# Mutating a minibinder against Streptomyces chorismate mutase

Target, Streptomyces chorismate mutase: MGKVDVEPHENAVAVAGIEIDEARKEIDSLDLQIIDIMRRRRAISHQIQQQRTSEGGTRTVLSREKIIIDRYVAALGSQGATLALNVLSFCRGRLPESATEAGGTPRGNS

Starting binder: SEAEEKAARLRSQQAVIRRSAREPYEDIMYDYRNGRMSEKEMKENLELLKSITEELFKIVKAGN

Every structure here, and every gain, loss or tie in binding, was computed rather than measured.

## Glu2 to Asp, Val16 to Ile, Asn45 to Gln

In the starting binder, our reference, Val16 on helix 1 lay against the target's Thr82 and Leu85. Asn45 grazed target Leu62, and Glu2 had no stable contact. The predicted outcome was a wash, so the reference stayed. Ile16 touched only Thr82, while the other two substitutions changed no contacts.

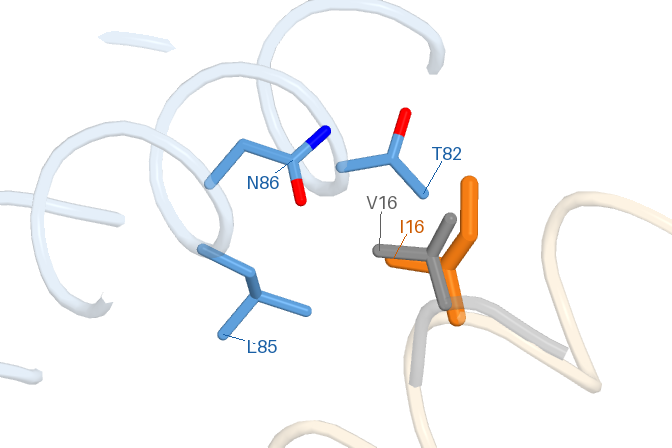
Val16 to Ile beside target Thr82, Leu85 and Asn86, with the old side chain gray, the new one orange and target residues blue. In every panel, a dashed line is a polar contact in that particular model; the description keeps to bonds found in a majority of the models.

## Val60 to Thr

Val60, late in helix 2, brushed the target's Ser78. The mutation was predicted to be detrimental. Threonine kept that light touch, so contacts did not explain the loss. Trading a methyl for a hydroxyl may have weakened the binder's own packing.

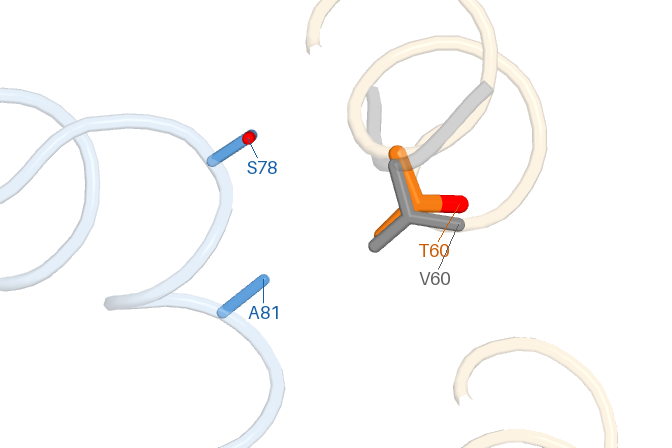
Val60 to Thr near target Ser78 and Ala81.

## Lys50 to Arg

Lys50, on helix 2, had no lasting contact with the target. The mutant was predicted to bind just like the reference. Arginine kept the positive charge and likewise stayed clear of the interface.

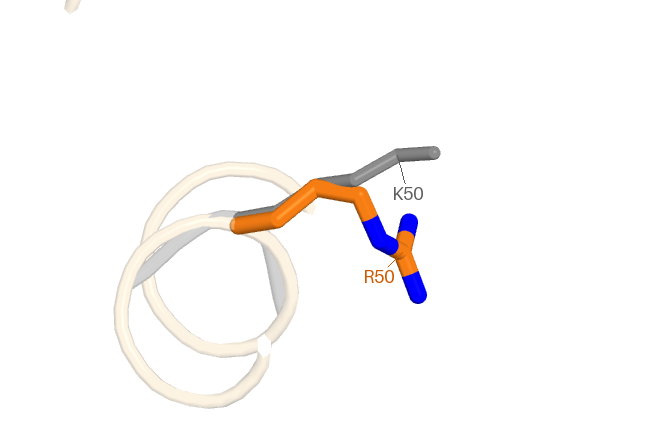
Lys50 to Arg, with no target residue close enough to draw.

## Pro24 to Gln

Pro24, within helix 1, only skimmed the target's Leu62 and Arg92. The prediction came out better, and this mutant became the reference. Gln24 hydrogen-bonded to target Glu65, and binder Leu48 and Ile52 gained packing against Ser63 and Leu62, respectively, though Glu23 and Asp31 lost some. Glutamine probably helped both by reaching a polar partner and by restoring the helical backbone NH that proline lacks.

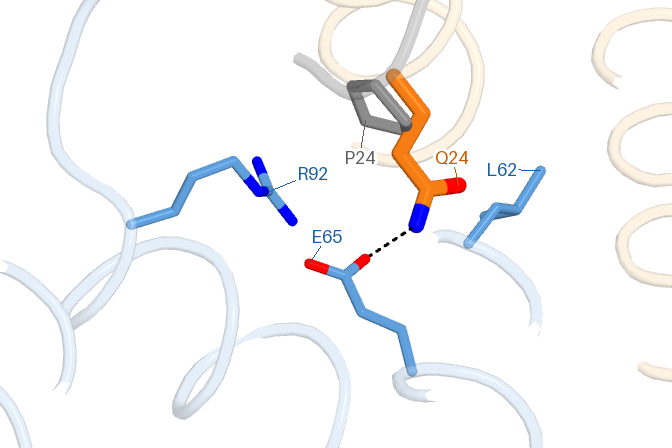
Pro24 to Gln among target Leu62, Glu65 and Arg92.

## Arg9 to Met, Asp31 to Trp, Ile52 to Tyr

Binder Arg9 grazed the target's Gln79, Asp31 touched Thr58 and hydrogen-bonded to the Arg59 backbone, and Ile52 rested on Leu62 and Lys66. Together these mutations brought a decline in predicted binding. Met9 still grazed Gln79, Trp31 lay on Thr53 and Arg59 without the hydrogen bond, and Tyr52 exchanged Leu62 for Ile69. Binder Asp27 also lost its salt bridge to target Arg92. The bulky rings may have disturbed the fit, but neither was tested alone.

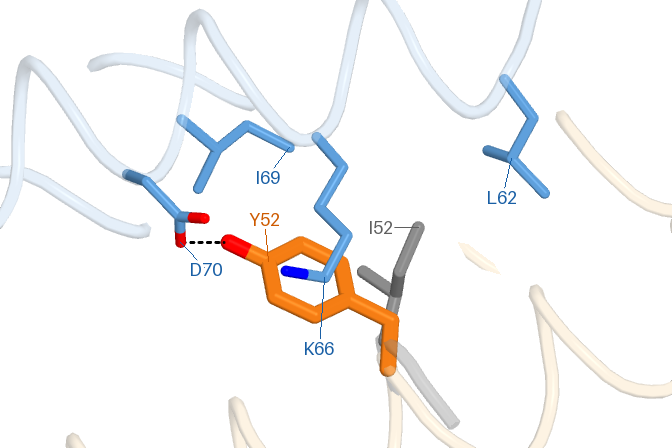
Ile52 to Tyr with target Leu62, Lys66, Ile69 and Asp70.

## Glu23 to Phe

Glu23, on helix 1, hydrogen-bonded to the target's Ser89 and formed a salt bridge with Arg92. Predicted affinity fell relative to the reference. Phenylalanine made only glancing contact with both, suggesting that a nonpolar ring could not replace the carboxylate at this polar patch.

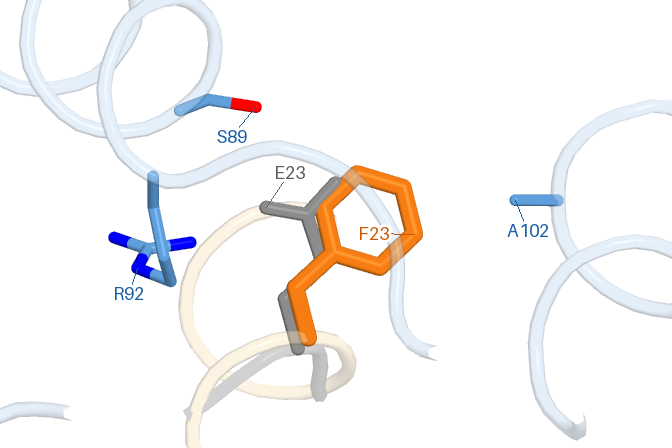
Glu23 to Phe beside target Ser89 and Arg92.

## Arg19 to Tyr, Asp31 to Asn, Ile59 to Tyr

In the reference, Arg19 hydrogen-bonded to the target's Ser89, Asp31 held Thr58 and the Arg59 backbone, and Ile59 sat against Val73 and Ser78. The computed result was a loss. Tyr19 made no stable contact, Asn31 kept only Thr58, and Tyr59 kept only Val73. Losing two hydrogen bonds plausibly mattered, although the three effects could not be separated.

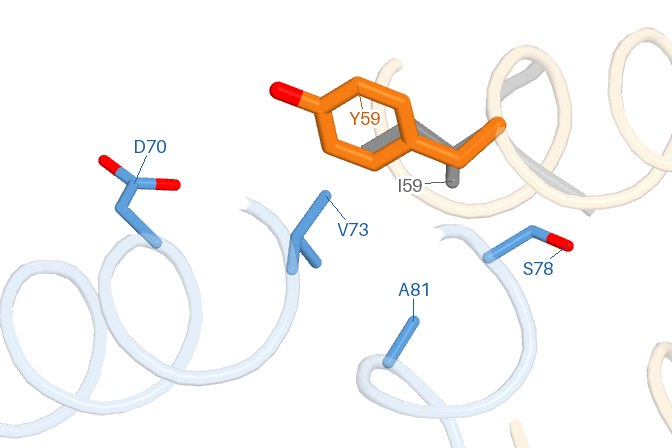
Ile59 to Tyr near target Asp70, Val73, Ser78 and Ala81.

## Glu26 to Gln, Ile28 to Met, Arg36 to Phe

Binder Glu26 and Ile28 lightly touched the target's Leu95 and Leu62, respectively. Arg36, in the loop between the binder's helices, lay along target Thr53, Gly56, Gly57 and Thr58. This combination was detrimental in the model. Gln26 and Met28 lost their contacts, and Phe36 retained only Gly56. I suspected Phe36 most, since a rigid ring cannot follow a loop as arginine can, but it was not isolated.

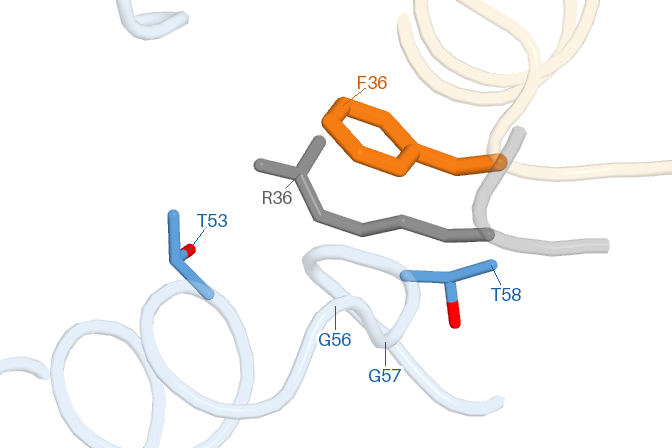
Arg36 to Phe against target Thr53, Gly56, Gly57 and Thr58.

## Ser12 to Ala, Val16 to Ile, Gln24 to Tyr

Binder Ser12 had no stable contact, Val16 touched the target's Thr82 and Leu85, and Gln24 hydrogen-bonded to Glu65. The mutant was predicted to bind more tightly and became the reference, carrying all three mutations forward. Ala12 stayed off the target, and Ile16 kept valine's partners. Tyr24 packed against Leu62, Glu65 and Arg92 and hydrogen-bonded to the last two, while binder Asp27 gained a hydrogen bond to target Thr60. A ring tipped with a hydroxyl seemed well suited to this partly greasy, partly charged site, though the gain belonged to the trio.

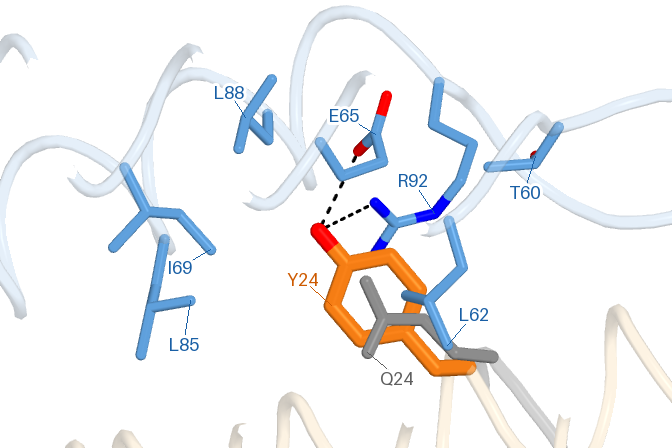
Gln24 to Tyr among target residues including Leu62, Glu65 and Arg92.

## Arg9 to Ser, Gln13 to Met, Tyr24 to Leu

Binder Arg9 now had no stable contact, Gln13 lay on the target's Thr82, and Tyr24 engaged Leu62, Glu65 and Arg92. The computed verdict was worse. Ser9 made no contact, and Met13 kept Thr82. Leu24 still packed against Leu62 and Arg92 but offered neither hydrogen bond, and the bridge from binder Asp27 to Arg92 disappeared. This suggested, without proving it, that hydrophobic bulk alone could not stand in for tyrosine.

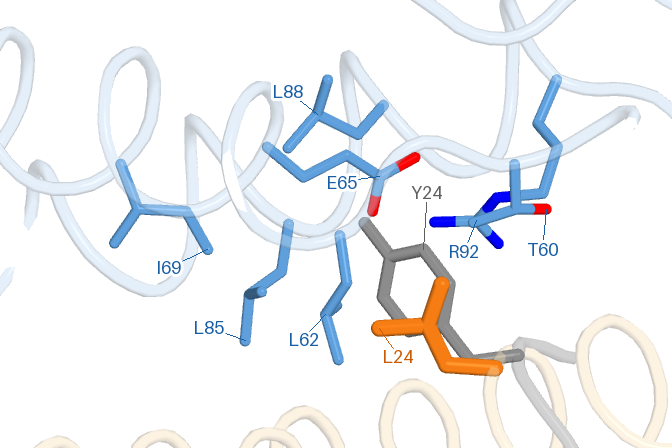
Tyr24 to Leu among target residues including Leu62, Glu65 and Arg92.

## Arg9 to Leu, Ile16 to Tyr, Gly35 to Gln

Of these binder residues, only Ile16 steadily touched the target, at Thr82 and Leu85. Introducing the three mutations lowered predicted binding. Leu9 and Gln35 made no contacts. Tyr16 left Thr82 for Leu85 and Asn86, hydrogen-bonding to the latter. Binder Arg19, by now bonded to Asn86 in the reference, lost that partner, and Asp27 lost Arg92. The new hydrogen bond may merely have displaced an existing one.

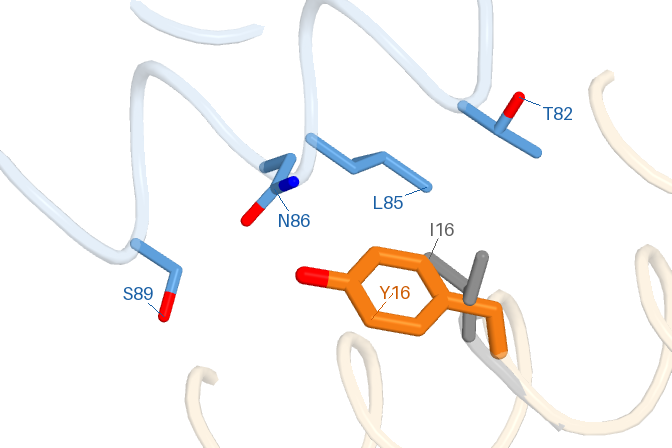
Ile16 to Tyr beside target Thr82, Leu85, Asn86 and Ser89.

## Ile16 to Gln, Gly35 to Gln, Ile52 to Glu

Binder Ile16 covered the target's Thr82 and Leu85, Ile52 covered Leu62 and Lys66, and Gly35 made no contact. Modelled affinity dropped. Gln16 hydrogen-bonded to Asn86 and the Thr82 backbone, Glu52 formed a salt bridge with Lys66, and Gln35 stayed free. However, both isoleucine contacts with target leucines vanished, as did the links from binder Arg19 to Asn86 and Asp27 to Arg92. The new polar bonds apparently did not repay those losses.

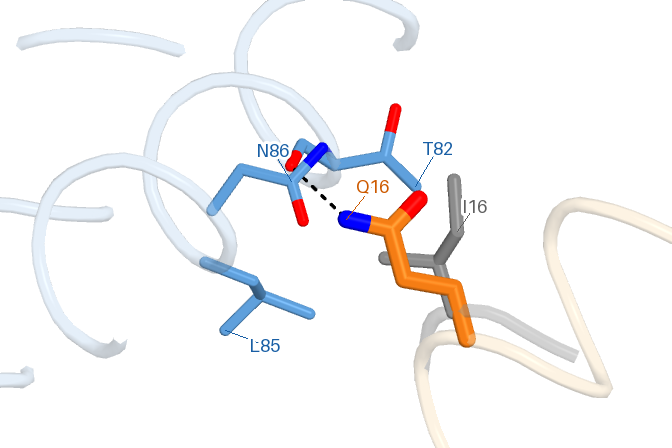
Ile16 to Gln beside target Thr82, Leu85 and Asn86.

## Ile59 to Val

Ile59, on helix 2, rested against the target's Val73 and Ser78. The prediction was a tie, and the reference was kept. The shorter valine reached only Ser78, implying that the Val73 contact contributed little.

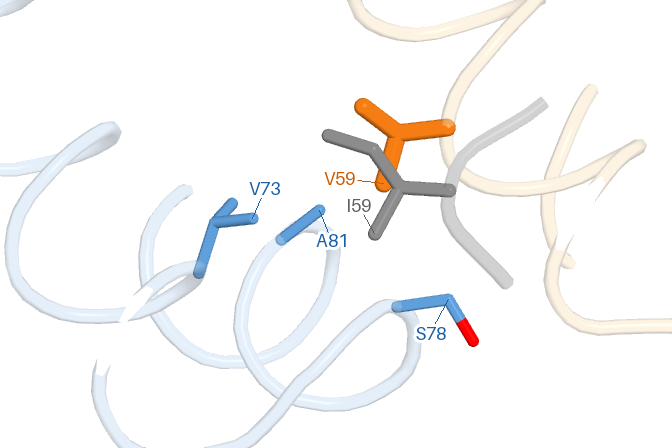
Ile59 to Val near target Val73, Ser78 and Ala81.

## Glu39 to Asp

Glu39, early in helix 2, had no steady partner on the target. Shortening it was neutral for predicted binding. Aspartate preserved the charge and also made no contact.

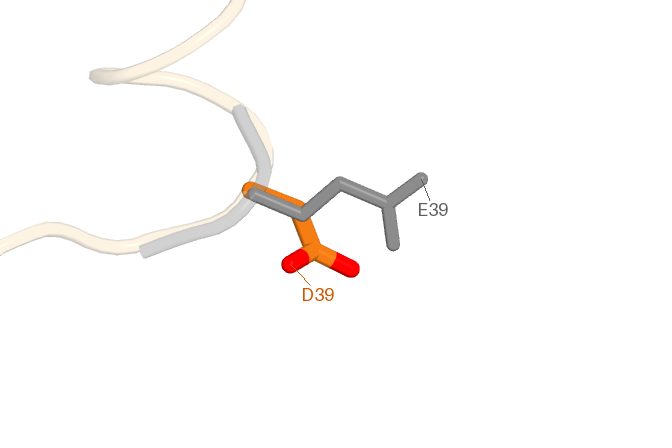
Glu39 to Asp, with no target residue within drawing range.

## Gly35 to Gln

Gly35, in the binder's loop, made no lasting target contact. This mutant was expected to bind about as well as the reference. Gln35 found no partner, although binder Met37 settled against target Thr58. The two earlier losses that included Gln35 therefore probably came from their other mutations.

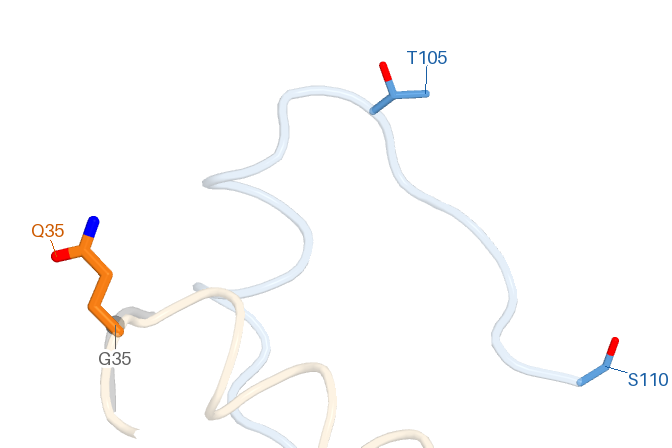
Gly35 to Gln near target Thr105 and Ser110.

## Asp27 to Gly

Asp27, on helix 1, formed salt bridges with the target's Arg59 and Arg92 and hydrogen-bonded to Thr60. The computed call was no difference, so the aspartate stayed. Glycine merely grazed target Leu95, while binder Met37 again met Thr58. The contacts did not explain such tolerance. It did suggest that the broken bridge to Arg92 in several weaker mutants was not itself the cause of their losses.

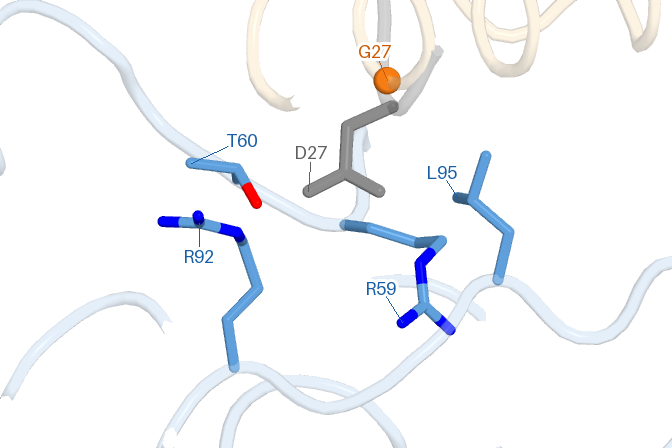
Asp27 to Gly with target Arg59, Thr60, Arg92 and Leu95.

## The final design and what the target wants

The best design carried Ser12 to Ala, Val16 to Ile and Pro24 to Tyr, the last by way of glutamine. It was predicted to bind far better than the start, with a confidently modelled interface.

Final binder: SEAEEKAARLRAQQAIIRRSAREYYEDIMYDYRNGRMSEKEMKENLELLKSITEELFKIVKAGN

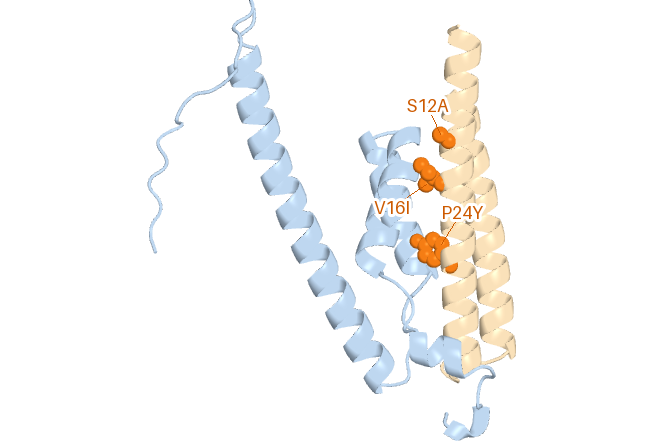
The final complex, with the target pale blue, the binder pale orange and side chains that differ from the start as orange spheres.

The predictions favored a binder residue at position 24 able to hydrogen-bond to target Glu65, best of all tyrosine, which also engaged Leu62 and Arg92. Next to it, they favored the carboxylate of Glu23 facing Ser89 and Arg92. Mainly on the evidence of combined mutants, they also preferred compact aliphatic side chains at binder positions 16 and 52, against target Leu85 and Leu62. Similar evidence supported keeping binder Arg19 near Asn86, and Asp31 and Arg36 along the target's Gly56 to Arg59 loop.

The modelled binder tolerated valine at 59, glutamine at 35, conservative swaps at 39 and 50, and even glycine at 27. The predictions argued against proline at 24, phenylalanine at 23 and threonine at 60. Less directly, they discouraged aromatic rings at 16, 19, 31, 36, 52 and 59, and new polar bonds bought at the cost of packing against the target's leucines.